The binding site on the target, a DUF3791 domain-containing protein from Phocaeicola, posed a problem of mixed chemistry. Its helices placed a tryptophan and several aliphatic side chains beside serine, glutamine and arginines, so a binder had to cover nonpolar surface while accommodating polar and charged neighbors. All structures and outcomes described here were computed, and none was tested experimentally.

Target sequence: MKEQVLWRKISRIVMLLAERLEISPERALGIFYGTRTCEMLHDSRYGLHLMGDLYILNDILQELQERQS

Starting 78-residue minibinder: SIAALALGIVAVLILIMERAGFSYKEIVEKLKEIIEDADEEIKEAEKSGKKRAARWFKAEKKAAEKYLKEYEEKDANQ

The predicted pose of the binder on its target:
């Protein structure tokens, strides 16, 4: 998978995350890099990169919600 | 707004490139590629009657052009 395609996808998802959490894009990027969703997204064996942006966003939000419990 | 969203998306992409160790010159090259790709997507979207897609790619192109100007200055001043 071309890095540019994945990075542009990540950029869209991070902006959606920043908007949803009402935080800066820079802080949202930092949060994203710390998630397991990010780790899975970079490993093509999971196939997560083939899912839509909103699917991945919801996966991130679920992971963040689970951490507060 | 579509313009604010496009600016943010390109800004995040630049942050990703900076974390990957891209120089200012490499970021300039990537921004030029984004602009060229956007021109092709705009042409295809207009040919196909996809007005919302055309508006999006135009916003992306404008955002990339703004950052291109900024990063060309950074490259020249280092």
């Amino acid at each position: 998978m071309k890095e540019q395609v994945l990075w542009r996808k990540i950029s869209r998802i991070v902006m959606l995350l920043a908007e949803r959490l009402e935080i800066s894009p820079e802080r949202a990027l930092g949060i994203f890099y710390g998630t397991r969703t990010c780790e899975m997204l970079h490993d093509s064996r999971y196939g997560l990169h083939l899912m839509g942006d909103l699917y991945i966003l919801n996966d991130i939000l679920q992971e963040l919600q689970e951490r507060q419990s | 707004s579509i313009a604010a969203l496009a600016l943010g998306i390109v800004a995040v992409l630049i942050l990703i490139m900076e974390r990957a160790g891209f120089s200012y010159k490499e970021i300039v090259e990537k921004l030029k590629e984004i602009i060229e790709d956007a021109d092709e997507e705009i042409k295809e979207a207009e040919k196909s009657g996809k007005k919302r897609a055309a508006r999006w790619f135009k916003a992306e192109k404008k955002a990339a052009e703004k950052y291109l100007k900024e990063y060309e200055e950074k490259d020249a001043n280092q």

Binder helix 1 supplied most of the starting interface, lying across target residues W7, I10, S11, V14, M15 and L29. Binder residues D37 in helix 2 and E60 in helix 3 formed salt bridges with target R8. Each variant carried substitutions in the binder and was built from, and compared with, the incumbent, meaning the best design up to that point.

## Variant 1: I16V+I34L

Once I16V+I34L was introduced, the design became a far weaker binder in the prediction. In helix 1, I16 had packed against target W7, I10 and L29, whereas I34 in helix 2 only grazed target Q4 and R8. The variant could not be placed reliably on the target. Shortening a side chain within the nonpolar cluster was the likelier cause, although this pair did not separate the two substitutions.

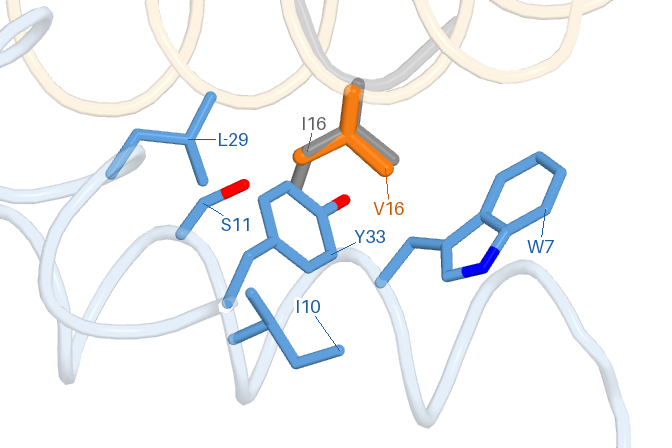
I16V is shown with the old side chain in gray, the new one in orange, and target W7, I10, S11, L29 and Y33 in blue. Only one of the repeated predictions is pictured each time, with dashes for its possible hydrogen bonds; the discussion ignores those that don't recur across predictions.

## Variant 2: I9E+L15K

For I9E+L15K, predicted binding was greatly weakened relative to the incumbent. Both positions lay in helix 1, where I9 had contacted target S11, R12 and M15, and L15 had contacted target E26 and L29. The new charges could in principle have complemented R12 and E26, but no dependable complex emerged. The cost of stripping water from charged groups beside M15 and L29 may have outweighed any attraction.

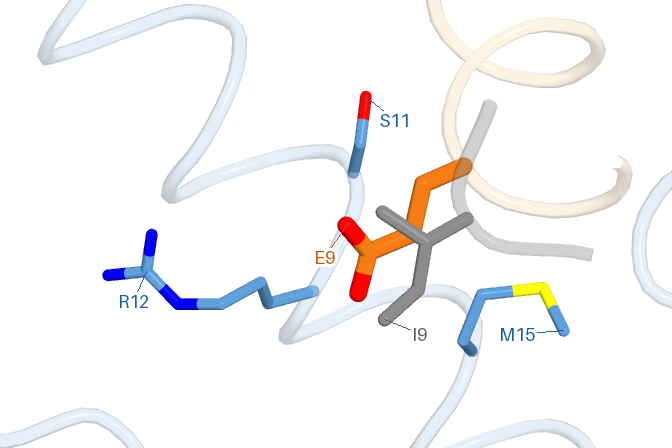
I9E is shown beside target S11, R12 and M15.

## Variant 3: V12Y+K30T

The computed verdict on V12Y+K30T was much poorer binding. In helix 1, V12 had nestled among target S11, V14 and M15, while K30 in helix 2 made only slight contact with target Q4. The variant's binding geometry was uncertain. A tyrosine ring plausibly exceeded the space available to valine, though a contribution from K30T could not be excluded.

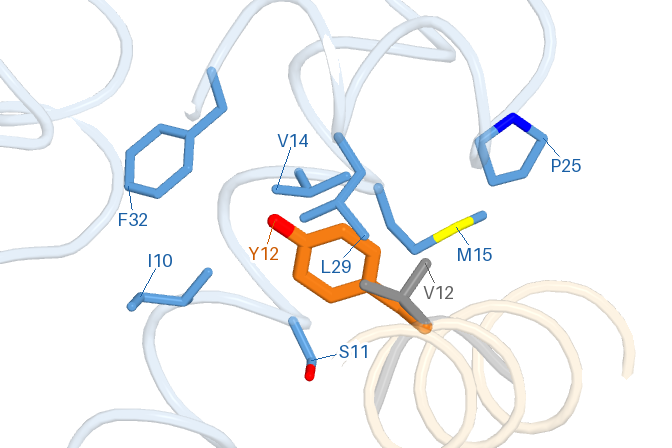
V12Y is overlaid on the incumbent's pose, among target residues including S11, V14, M15 and L29.

## Variant 4: I16V

On its own, I16V within the binding region was predicted to strongly disfavor binding. The packing of I16 against target W7, I10 and L29 gave way to a model with no trustworthy placement. Removing one methylene group was thus enough for a large loss without I34L, suggesting that the starting interface depended on the full reach of isoleucine.

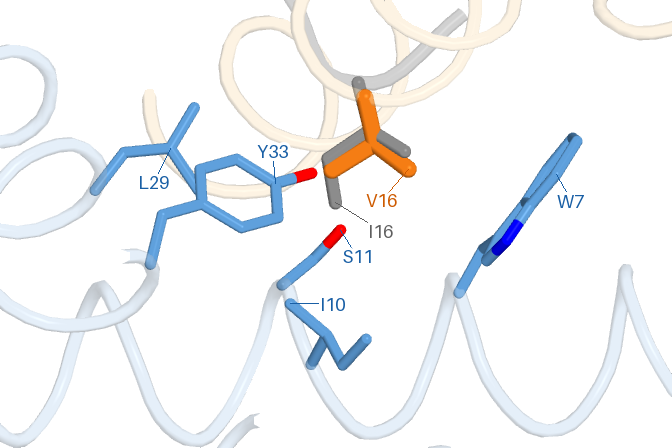
I16V is shown with target W7, I10, S11, L29 and Y33.

## Variant 5: L13T

Compared with the incumbent, the binder carrying L13T showed a large loss of predicted affinity. In helix 1, L13 had rested against target W7 and R8, and its backbone had hydrogen-bonded to target S11. No clear bound arrangement remained. Threonine is shorter, more polar and less suited to a helix than leucine, and it probably covered the tryptophan poorly.

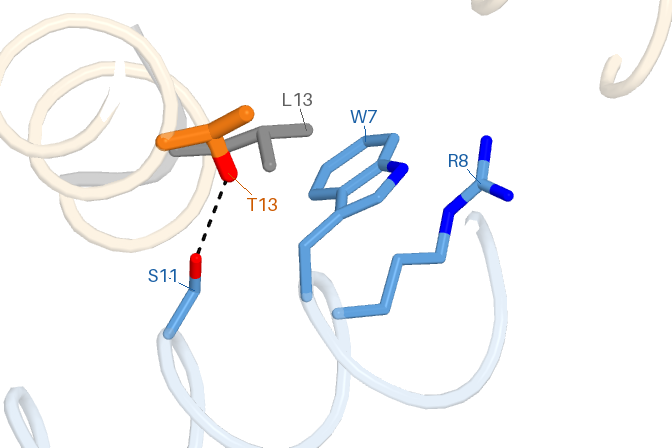
L13T is shown beside target W7, R8 and S11.

## Variant 6: V12N+R19F

When V12N+R19F was assessed, the variant was expected to bind far less strongly than the incumbent. Binder V12 had contacted target S11, V14 and M15, and R19, near the end of helix 1, had lain against target Y33. The new contacts could not be established. Asparagine may have left an amide unsatisfied on nonpolar surface, but neither substitution tried at position 12 was examined alone.

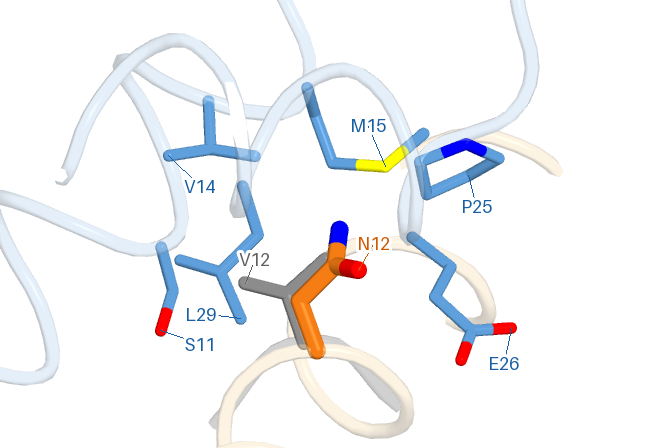
V12N is overlaid on the incumbent's pose, near target S11, V14, M15 and L29.

## Variant 7: L13M+E60N

With L13M+E60N in place, the design became a weaker binder in the model. M13 kept the contact with target R8 and the backbone hydrogen bond to S11 but lost W7. N60 made no lasting contact in place of the E60 salt bridge to target R8. Binder A20 also lost W7, and D37 lost its bridge to R8. Reduced tryptophan coverage and lost charge pairing could both have contributed.

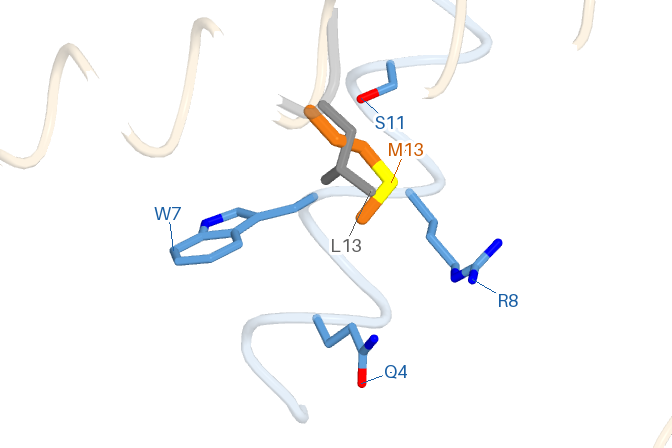
L13M is shown with target Q4, W7, R8 and S11.

## Variant 8: F22Y+E33A

For F22Y+E33A, predicted binding was essentially unchanged, and the incumbent was retained. In the loop after helix 1, Y22 lay against target W7 as F22 had. In helix 2, A33 gave up only a marginal contact with target Q4. The shared aromatic ring appeared sufficient at position 22, with no evident benefit from the hydroxyl.

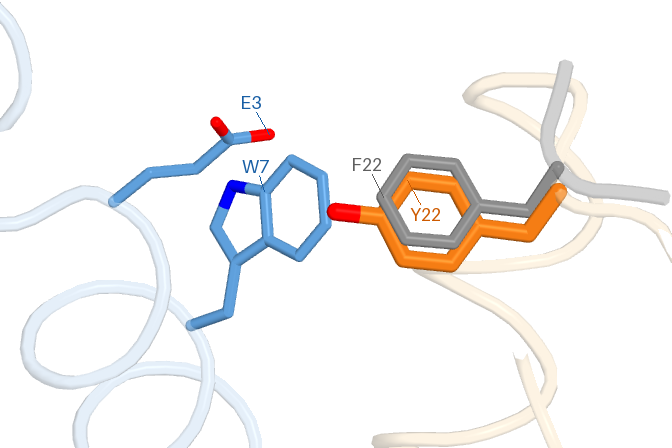
F22Y is shown beside target E3 and W7.

## Variant 9: L13K+E60F

The computed verdict on L13K+E60F was sharply worsened binding. The pair replaced both the leucine against target W7 and R8 and the glutamate paired with R8, and it yielded no credible docking. Adding a positive charge near that arginine while removing a negative one was probably unfavorable, although the individual effects were unresolved.

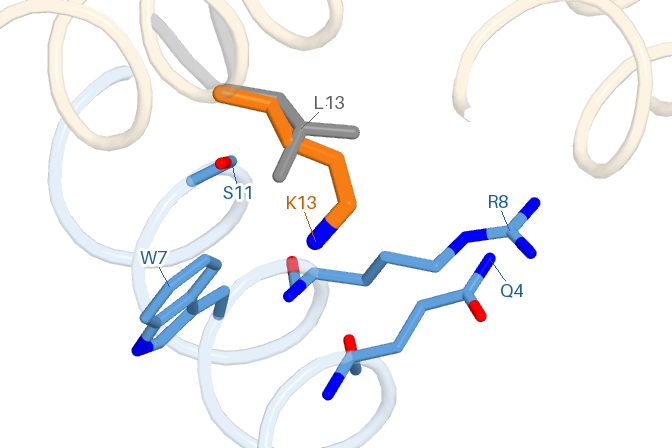
L13K is overlaid on the incumbent's pose, with target Q4, W7, R8 and S11.

## Variant 10: I9T

Within the binding region, I9T was predicted to strongly favor binding, and this variant became the incumbent. T9 kept contact with target S11 and R12 but no longer reached M15. Elsewhere, binder D37 exchanged its salt bridge with target R8 for a hydrogen bond to Q4, binder E41 paired with R8, and binder W56 met target R12. Packing of binder L13 against R8 and of A20 against W7 receded. A small, neutral, polar side chain may have suited the serine and arginine better than isoleucine, letting helices 2 and 3 settle differently.

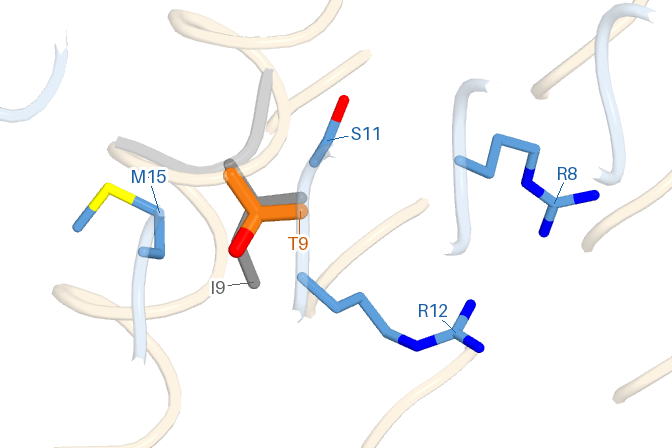
I9T is shown with target R8, S11, R12 and M15.

## Variant 11: A20E+E33I

Relative to the incumbent, the binder carrying A20E+E33I showed no appreciable change in predicted affinity and was not kept. At the end of helix 1, E20 packed against target W7, which alanine had only brushed. I33 remained as peripheral to target Q4 as E33 had been. The added tryptophan contact either counted for little or was offset by E33I.

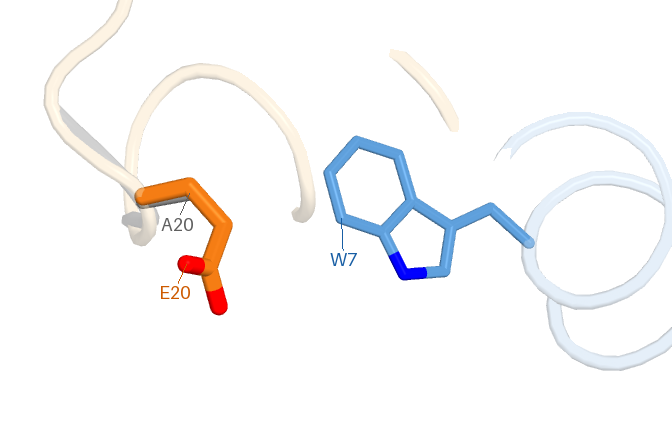
A20E is shown beside target W7.

## Variant 12: A20E+K30Y

On assessment, the A20E+K30Y variant was expected to bind less strongly than the incumbent. E20 again reached target W7, while Y30 contacted target Q4 and R8 and hydrogen-bonded to the Q4 backbone. Binder V12 and L13 gained contacts with target L29 and R8, respectively, and D37 returned from Q4 to R8. However, binder E41 lost its salt bridge to R8, and the L13 backbone lost its bond to S11. The bulky tyrosine may have disturbed a better polar arrangement.

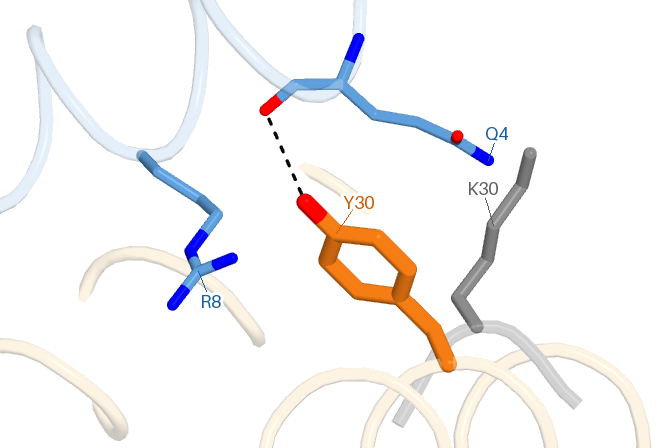
K30Y is shown beside target Q4 and R8.

## Variant 13: G8A+A20E

Once G8A+A20E was introduced, the design became a tighter binder in the prediction, and both substitutions were carried forward. In helix 1, A8 packed against target M15, which glycine had scarcely reached, and E20 lay against target W7. Binder T9 also gained M15, and E33 replaced D37 as the hydrogen-bond partner of target Q4. Alanine adds nonpolar surface and generally stabilizes helices relative to glycine, making G8A a plausible contributor, but its effect was not isolated.

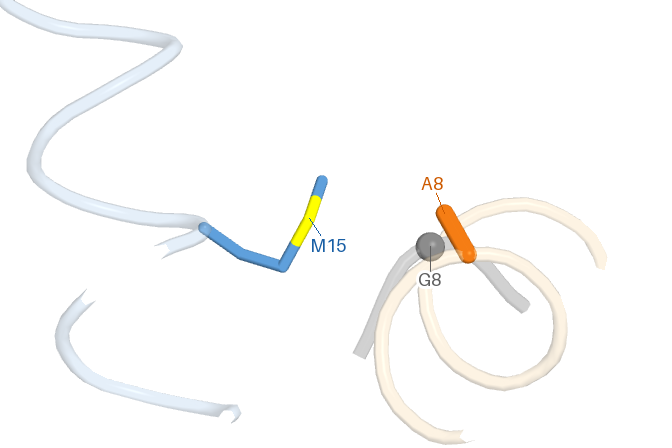
G8A is shown beside target M15.

## Variant 14: K30Y

For K30Y alone, predicted binding was weakened relative to the incumbent. K30 by now rested against target Q4. Y30 preserved that contact, added target W7 and hydrogen-bonded to the Q4 backbone, but binder E33 lost its bond to Q4. As in variant 12, tyrosine made new contacts while existing polar ones disappeared, suggesting that the ring fitted this edge poorly.

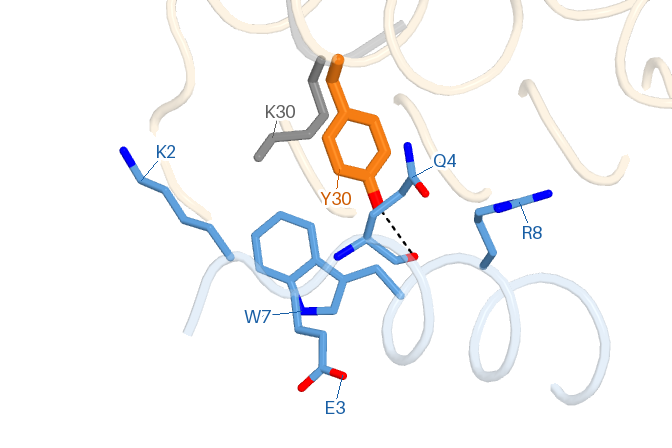
K30Y is shown with target K2, E3, Q4, W7 and R8.

## Variant 15: I16A+A38V

The computed verdict on I16A+A38V was poorer binding. A16 retained target L29 but lost W7 and I10, whereas position 38 in helix 2 stayed at the fringe of target R8. Binder L5 and W56 lost target M15 and R12, respectively, binder R19 gained L29, and the hydrogen bond to Q4 passed back to D37. An underfilled nonpolar cluster was the likely explanation, consistent with I16V.

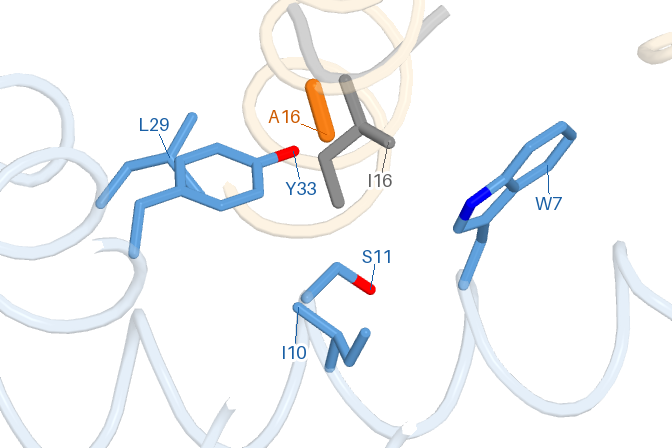
I16A is shown with target W7, I10, S11, L29 and Y33.

## Variant 16: A38V+R52K

A38V+R52K was predicted to favor binding, and the variant became the incumbent. Like alanine, V38 only skirted target R8, and neither arginine nor lysine at position 52 in helix 3 made a persistent target contact. Binder L5 lost its packing against target M15. The contacts did not explain the gain, and neither substitution could be credited alone.

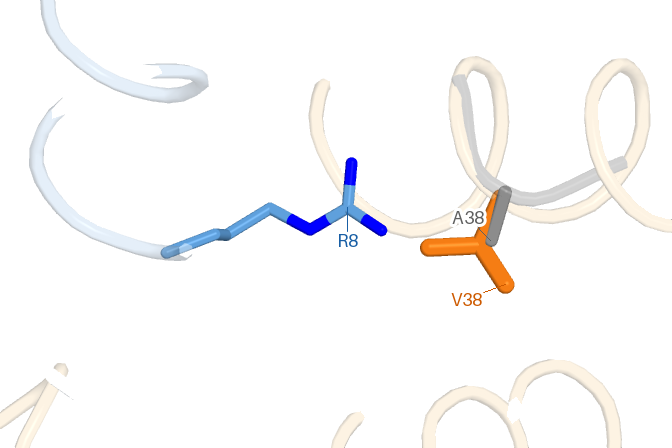
A38V is shown near target R8.

## Variant 17: L15V+D37F

Compared with the incumbent, the binder carrying L15V+D37F showed about the same modelled affinity and was not adopted. V15 still contacted target L29. F37 replaced a salt bridge that D37 now made to target K2 with packing against K2, Q4 and V5. Binder L5 regained M15, while K30 and E33 lost their interactions with Q4. The new packing may have roughly balanced these losses.

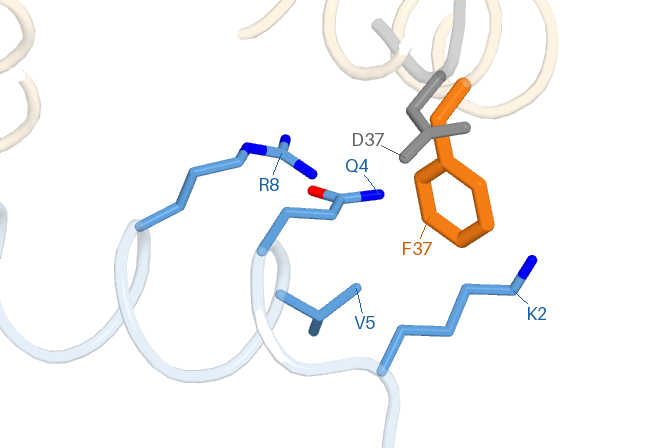
D37F is shown with target K2, Q4, V5 and R8.

## Variant 18: L13F+I34V

When L13F+I34V was assessed, it was expected to bind about as strongly as the incumbent, which stayed in place. F13 kept the contacts that L13 made at this stage with target W7 and R8, adding Q4 and a backbone hydrogen bond to S11. V34 preserved packing against target Q4 and R8, while binder V12 lost L29. Position 13 appeared to accept a larger hydrophobic side chain that still covered the tryptophan.

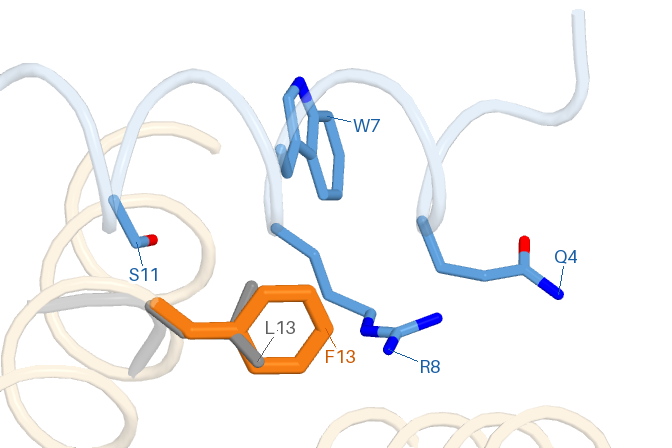
L13F is shown with target Q4, W7, R8 and S11.

## Variant 19: A53D

With A53D introduced, predicted binding became neither tighter nor weaker, and the substitution was not retained. Neither residue at this helix 3 position engaged the target consistently, although binder L5 regained target M15. The added charge was presumably tolerated because it lay outside the interface.

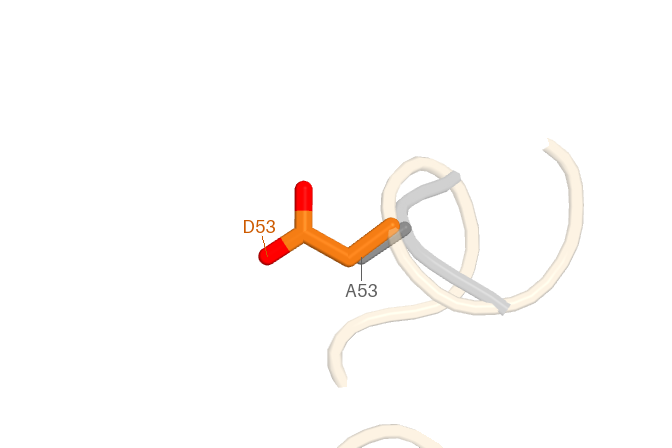
A53D is shown with no target residue close enough to be drawn.

## What the predictions favored

The best design overall was variant 16, which carried G8A+T9 in helix 1 through the full set of substitutions G8A+I9T+A20E+A38V+R52K. It was predicted to bind far better than the starting design, and its interface was modelled with confidence.

Final sequence: SIAALALATVAVLILIMEREGFSYKEIVEKLKEIIEDVDEEIKEAEKSGKKKAARWFKAEKKAAEKYLKEYEEKDANQ

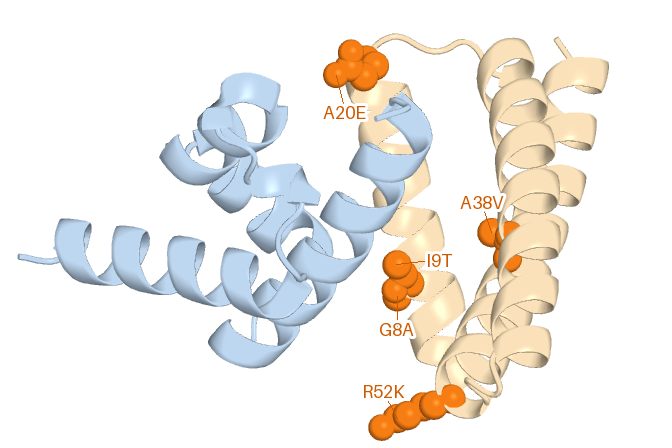
The final complex is shown with the target in pale blue, the binder in pale orange and the side chains that differ from the start as orange spheres.

The predictions favored a closely fitted, largely nonpolar face on binder helix 1. It comprised isoleucine at position 16 against target W7, I10 and L29, leucine or phenylalanine at 13 against W7 and R8, compact valine at 12 against V14 and M15, and leucine or valine at 15 against L29. Threonine at binder position 9, beside target S11 and R12, gave the only gain traced to a single substitution. Alanine at 8 against M15 and glutamate at 20 against W7 were favored together. Binder M17 and an aromatic residue at 22 completed the cover of W7, while R19 lay against target Y33.

Around this core, the favored design paired binder E41 and E60 with target R8, E33 with Q4, and D37 with K2, although positions 33 and 37 tolerated nonpolar replacements in the pairs tried. The predictions argued most directly against shortening position 16, threonine at 13 and tyrosine at 30. On the less certain evidence of paired substitutions, they also disfavored tyrosine or asparagine at 12, methionine at 13, charges at 9, 13 or 15, and removal of the acidic side chain at 60.